Substitutions in a minibinder against an EthD domain-containing protein

A glutamate stood at the edge of a hydrophobic patch on the target, an EthD domain-containing protein from leotiomyceta, placing a negative charge beside leucine, isoleucine and phenylalanine side chains.

Target sequence: MTYTVTVLYPNEVEAKYNYEYYLSHHMPLVDKHWKKYNLQGWNVLKFGPGPTEDRIPYSFGCTLFFEDERAVKRAFEGPEAGDVLGDIENFSNKQPSFLFGEQIGTGGSVGGD

Starting 75-residue minibinder: DDEAEMEAFVENANEDEVFRFFMRNFFRFQRFIRRMAYAESGGESSEETEAKIAEAFRSYMRLFRRFMRKVRARQ

Co-folded model of the target and the binder:
Amino acid sequence: MTYTVTVLYPNEVEAKYNYEYYLSHHMPLVDKHWKKYNLQGWNVLKFGPGPTEDRIPYSFGCTLFFEDERAVKRAFEGPEAGDVLGDIENFSNKQPSFLFGEQIGTGGSVGGD
Amino acid sequence: DDEAEMEAFVENANEDEVFRFFMRNFFRFQRFIRRMAYAESGGESSEETEAKIAEAFRSYMRLFRRFMRKVRARQ
């Protein structure tokens, strides 16, 4: 069962985020280090106020798609986790929130092709 | 001291408690490491200072892995 890690960065007054670094350095670093633990894919989302909500609790984040829960544990307990987690302060001055869970459904294609 | 307190923690913790502890605290600990490294260097950032910060954080993560192994071995 595909298992996911969703990493969300809070929408707070003092928050400072470097999105360019995140996309050009951090996410490639995550992909490079965790591919061997069967990280199968990821996406990055930047949130803004929608038509129904003026306040949002998170500014942006990613979801990492792993083969299974065991793959997630191996990645976070592996020797590369220090480099991945330690890189966060290079683009964020705020602690992210981590949501771990099973992918209980999917559909369609995202981003084409 | 701090290491002895962490050893006492792991004597009674389960896997989830160890994982939660490290995941809840890693960012605060990283920033603490940075503050200590800057104080030692006189407030200047350098490649050497950044390497020391990274090495210290990797040591923190090695401690996490050691604790996880200890808890599992007790099962």

That glutamate, E89, met F27, Q30 and R34 on the binder's second helix, while binder F19, M23 and F26 covered the patch. The third helix lay along target residues E77 to G86. All structures and binding effects here were model predictions, and experiments might show otherwise. Each round altered the parent, meaning the best design so far.

Round 1 tried F57R in the third helix, and the predicted effect was neutral. Arginine gave up packing against target L85 but formed a salt bridge with D83 and a hydrogen bond to the G82 backbone. These changes may have balanced out, and the parent stayed.

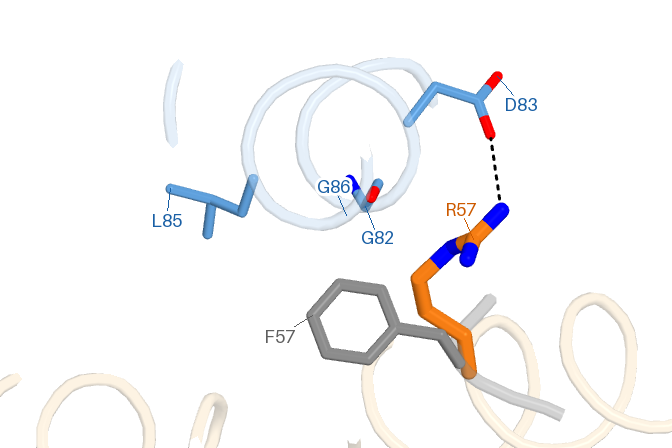
F57R beside target G82, D83, L85 and G86, with the old side chain gray, the new one orange and target residues blue. The close-ups each come from a single predicted structure, whose polar contacts are dashed; the text goes by what most predictions agree on, which may be fewer bonds.

Round 2 introduced R28E in the second helix, and the modelled interaction got stronger. Both side chains only grazed target Q95, so the contacts did not explain the gain. This variant became the parent.

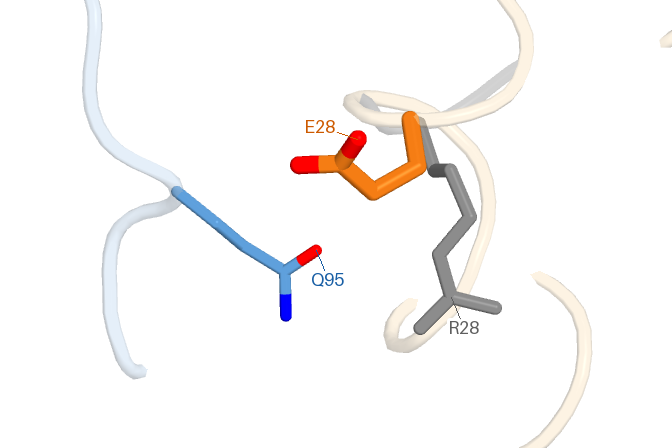
R28E near target Q95.

Round 3 combined R24K/F57I/R72S, with a strongly negative predicted effect. In the parent, R24 had made a backbone hydrogen bond to target Q95, F57 had rested on G82, L85 and G86, and R72 had paired with E77. The variant could not be placed reliably, and no single substitution could be blamed.

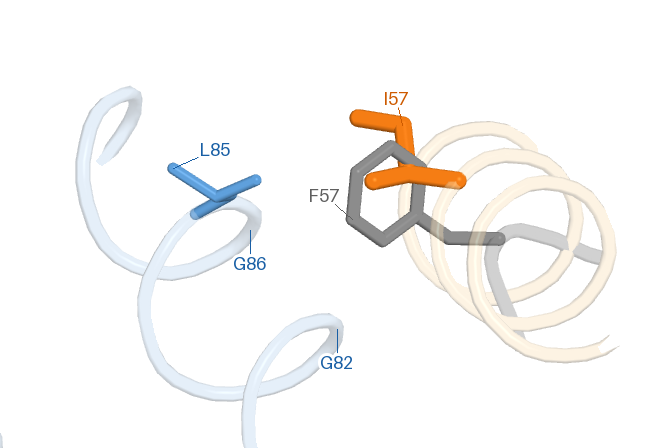
F57I with target G82, L85 and G86.

In round 4, F26M/F57L/R58K made the design far less likely to bind, by the model, and left its position uncertain. Binder F26 had covered target L85, I88 and F98, whereas R58 had hardly reached D83. Removing both aromatic rings from around target L85 may have been costly.

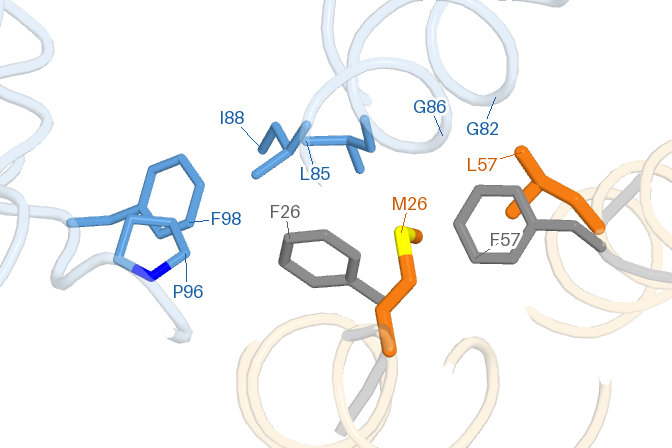
F26M/F57L laid onto the parent's pose, near target G82, L85, I88 and F98.

Round 5 tested F19L, which left predicted affinity about the same. Leucine lay against target F76 and F100 as phenylalanine had, suggesting that a hydrophobic side chain sufficed without a ring. The parent was kept.

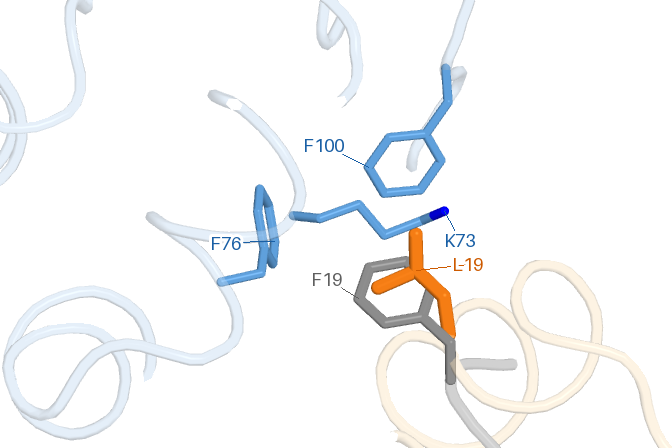
F19L among target K73, F76 and F100.

Round 6 paired F27W/F57G, and the modelled interaction became much weaker. Tryptophan kept the old ring's partners and added target P96, but glycine, lacking a side chain, left L85 and G86. Binder Q30 also lost its hold on target E89. Either substitution could have contributed.

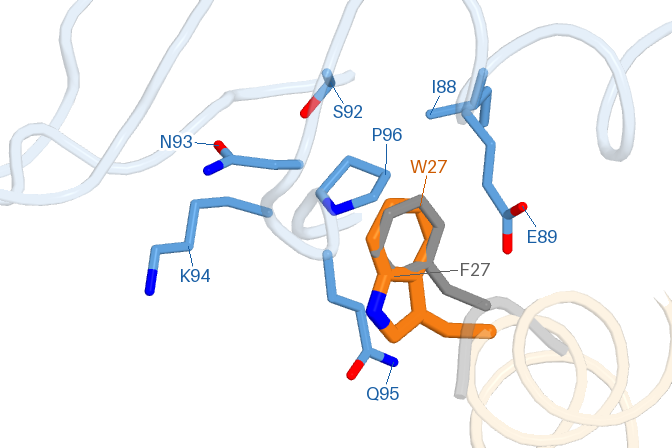
F27W beside target I88, E89 and S92 through P96.

For round 7, E15Q/F64N was expected to reduce affinity sharply. Binder E15 had only skimmed target K73, and Q15 gained a hydrogen bond to E77. However, N64 lost the ring's packing on E77, and binder F57 and M61 came off target L85, suggesting a less well seated third helix.

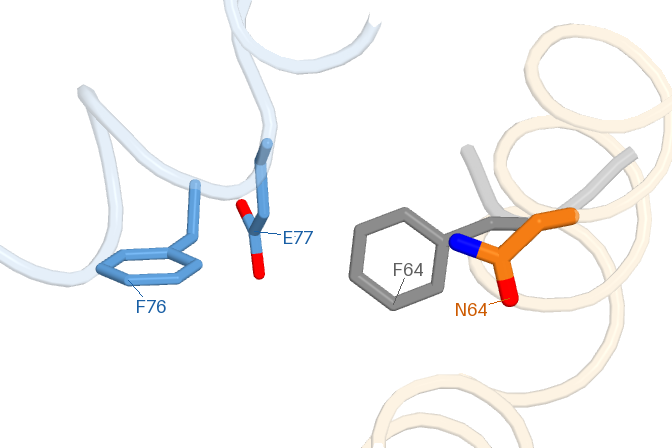
F64N beside target F76 and E77.

Round 8 brought F19L/I53V/F57E, whose predicted effect was strongly negative. Binder L19 kept its hydrophobic partners and V53 lost only a marginal contact, but E57 put a negative charge near target E89 in place of the ring's packing. Repulsion was a plausible cause, though untested alone.

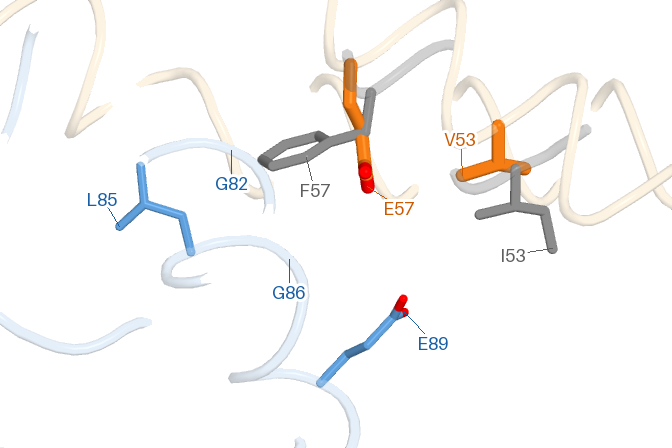
I53V/F57E with target G82, L85, G86 and E89.

With E15G/R24K/R65K in round 9, binding became far less likely, by the model, and no dependable complex emerged. Binder R65 had lain against target E77 and hydrogen-bonded to the G78 backbone. Lysine preserves arginine's charge but not its bonding geometry, and glycine can destabilize a helix, so several explanations remained open.

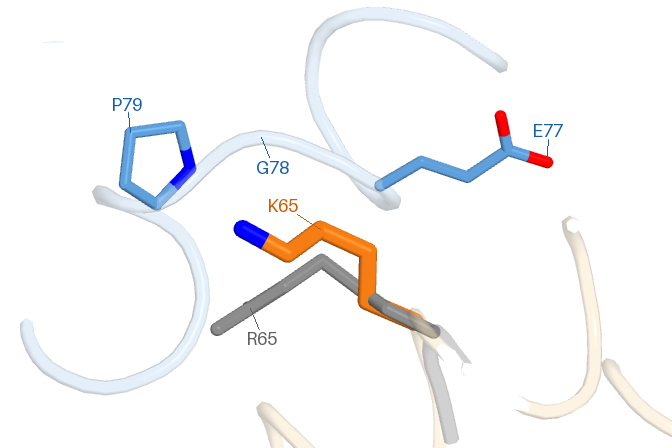
R65K near target E77, G78 and P79.

Round 10 tried E28Q/R34Q, and the modelled interaction weakened greatly. Binder position 28 stayed at the fringe of target Q95, while Q34 replaced a salt bridge to E89 with a neutral hydrogen bond and packing. Losing that charge pair may have mattered, but the glutamate from round 2 was removed too.

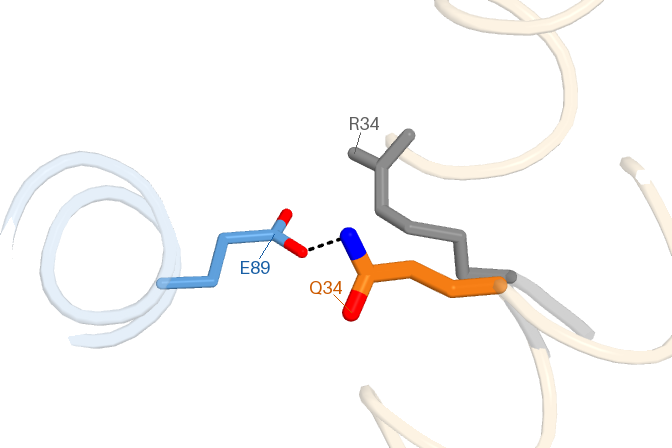
R34Q with target E89.

In round 11, F19S was expected to reduce affinity greatly. The binder no longer had a well-defined placement. Since leucine had been tolerated, serine was probably too small and polar to cover target F76 and F100.

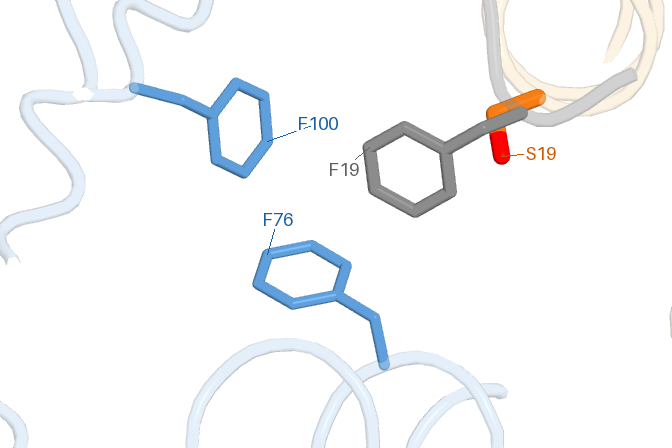
F19S laid onto the parent's pose, beside target F76 and F100.

Round 12 combined F19K/F27D, with a large negative predicted effect and no trustworthy bound structure. Charged side chains replaced the rings that had met target F76 and F100 and the surface around I88. Burying charges is costly, and aspartate might also have repelled target E89.

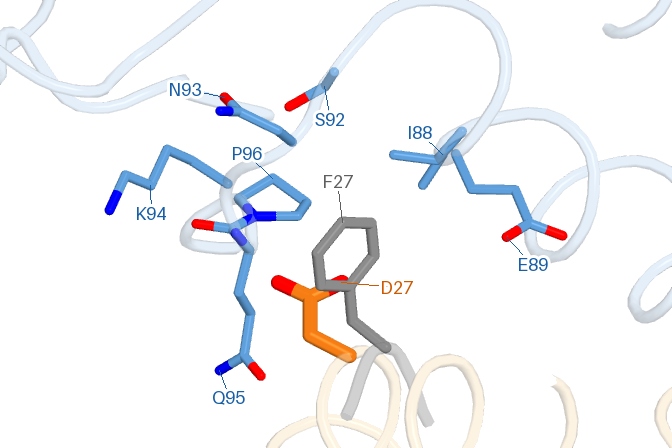
F27D laid onto the parent's pose, near target I88, E89 and S92 through P96.

Round 13 combined F19L/R20A/F27Y and was expected to enhance affinity. Tyrosine preserved the ring's packing, and its hydroxyl offered a new hydrogen bond to the backbone of target S92. Binder L19 still covered target F76 and F100, while position 20 had no steady contact before or after. The new bond was a plausible contributor, though not isolated. All three substitutions entered the parent.

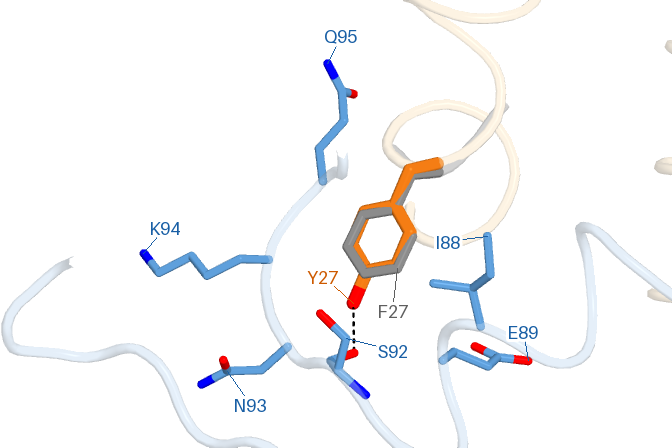
F27Y with target I88, E89 and S92 through Q95.

Round 14 introduced E15D/R65K, and the modelled interaction got much weaker. In the parent, E15 had formed a salt bridge with target K73, and R65 had leaned on E77. The shorter replacements may have reached these partners poorly, but the variant's placement was too uncertain to tell.

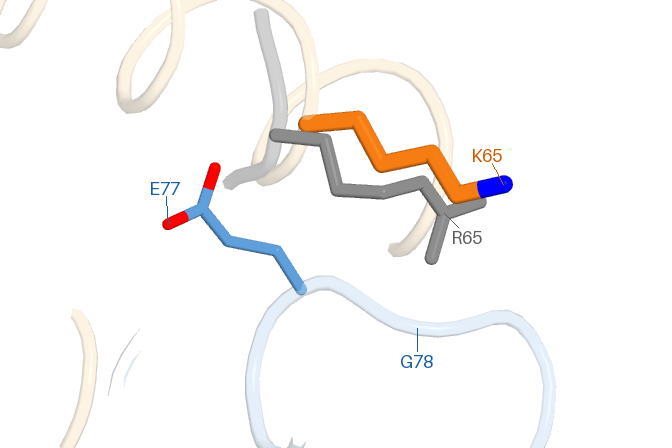
R65K laid onto the parent's pose, beside target E77 and G78.

F26E, in round 15, left the design far less likely to bind, by the model, and without a reliable orientation. The ring had sat against target L85, I88, P96 and F98. That nonpolar surface presumably offered a carboxylate nothing in exchange for shedding its water.

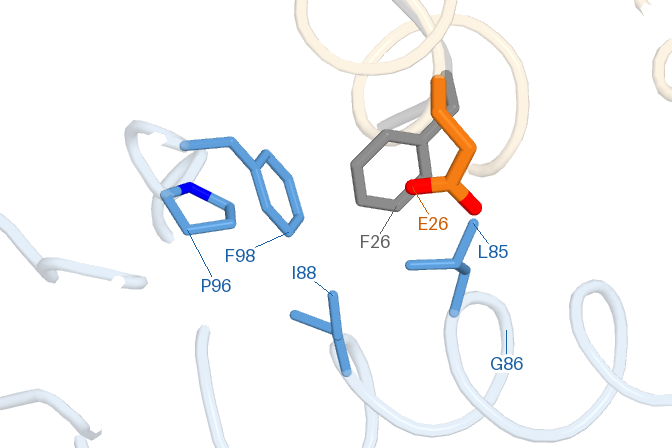
F26E among target L85, I88, P96 and F98.

Round 16 paired M23A/F57R, and the predicted effect was positive. Alanine kept contact with target F98 and F100 but left F76 and L85, while R57 traded packing on L85 for a salt bridge with D83. Binder R24 newly lay against target F98 and hydrogen-bonded to its backbone. A smaller residue 23 may have let the helix settle differently, although M23A was never tested alone and F57R had been neutral in an earlier parent. Both were kept.

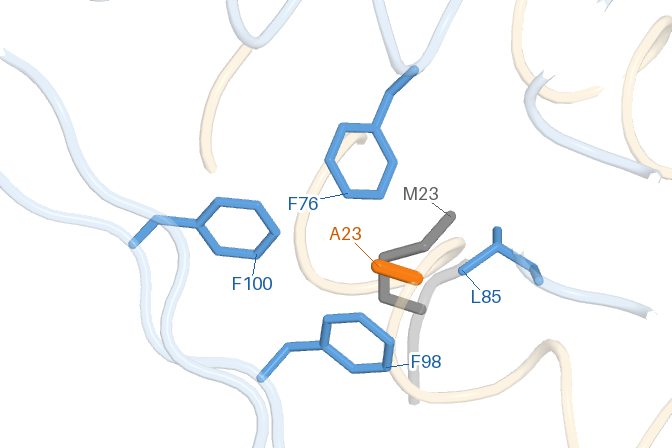
M23A with target F76, L85, F98 and F100.

The best design overall carried F19L/R20A/M23A/F27Y/R28E/F57R, and its modelled interaction was far stronger than that of the starting binder.

Final sequence: DDEAEMEAFVENANEDEVLAFFARNFYEFQRFIRRMAYAESGGESSEETEAKIAEARRSYMRLFRRFMRKVRARQ

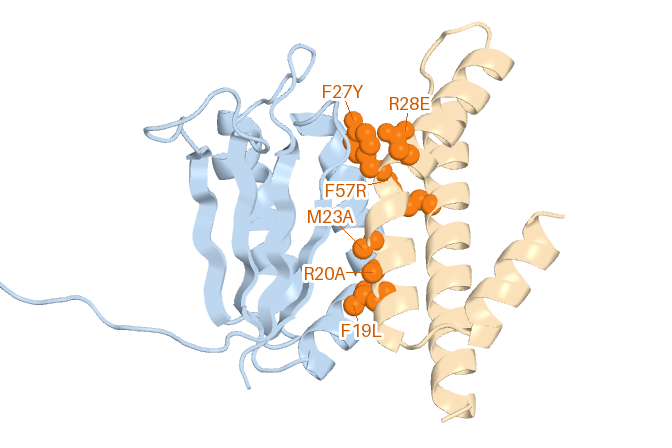
The final complex, with the target pale blue, the binder pale orange and side chains that differ from the start as orange spheres.

Against this target, the predictions favored a hydrophobic center bordered by polar contacts. On the binder's second helix, that meant leucine or phenylalanine at 19 for target F76 and F100, phenylalanine at 26 for L85, and a ring at 27, where tyrosine also bonded to the backbone of the S92 to K94 loop. Binder Q30 and R34 engaged target E89. Alanine at 23 worked alongside R57, and glutamate was preferred to arginine at 28 for reasons that stayed unclear.

On the third helix, the favored designs had phenylalanine at 57 for packing or arginine to pair with target D83, and they retained F64, R65 and R72 around target E77, although those residues were only changed in combinations. The clearest things to avoid were a small polar residue at binder position 19 and a negative charge at 26. Combined substitutions also argued, less directly, against an acid or glycine at 57, against neutralizing R34, and against assuming that lysine could stand in for arginine.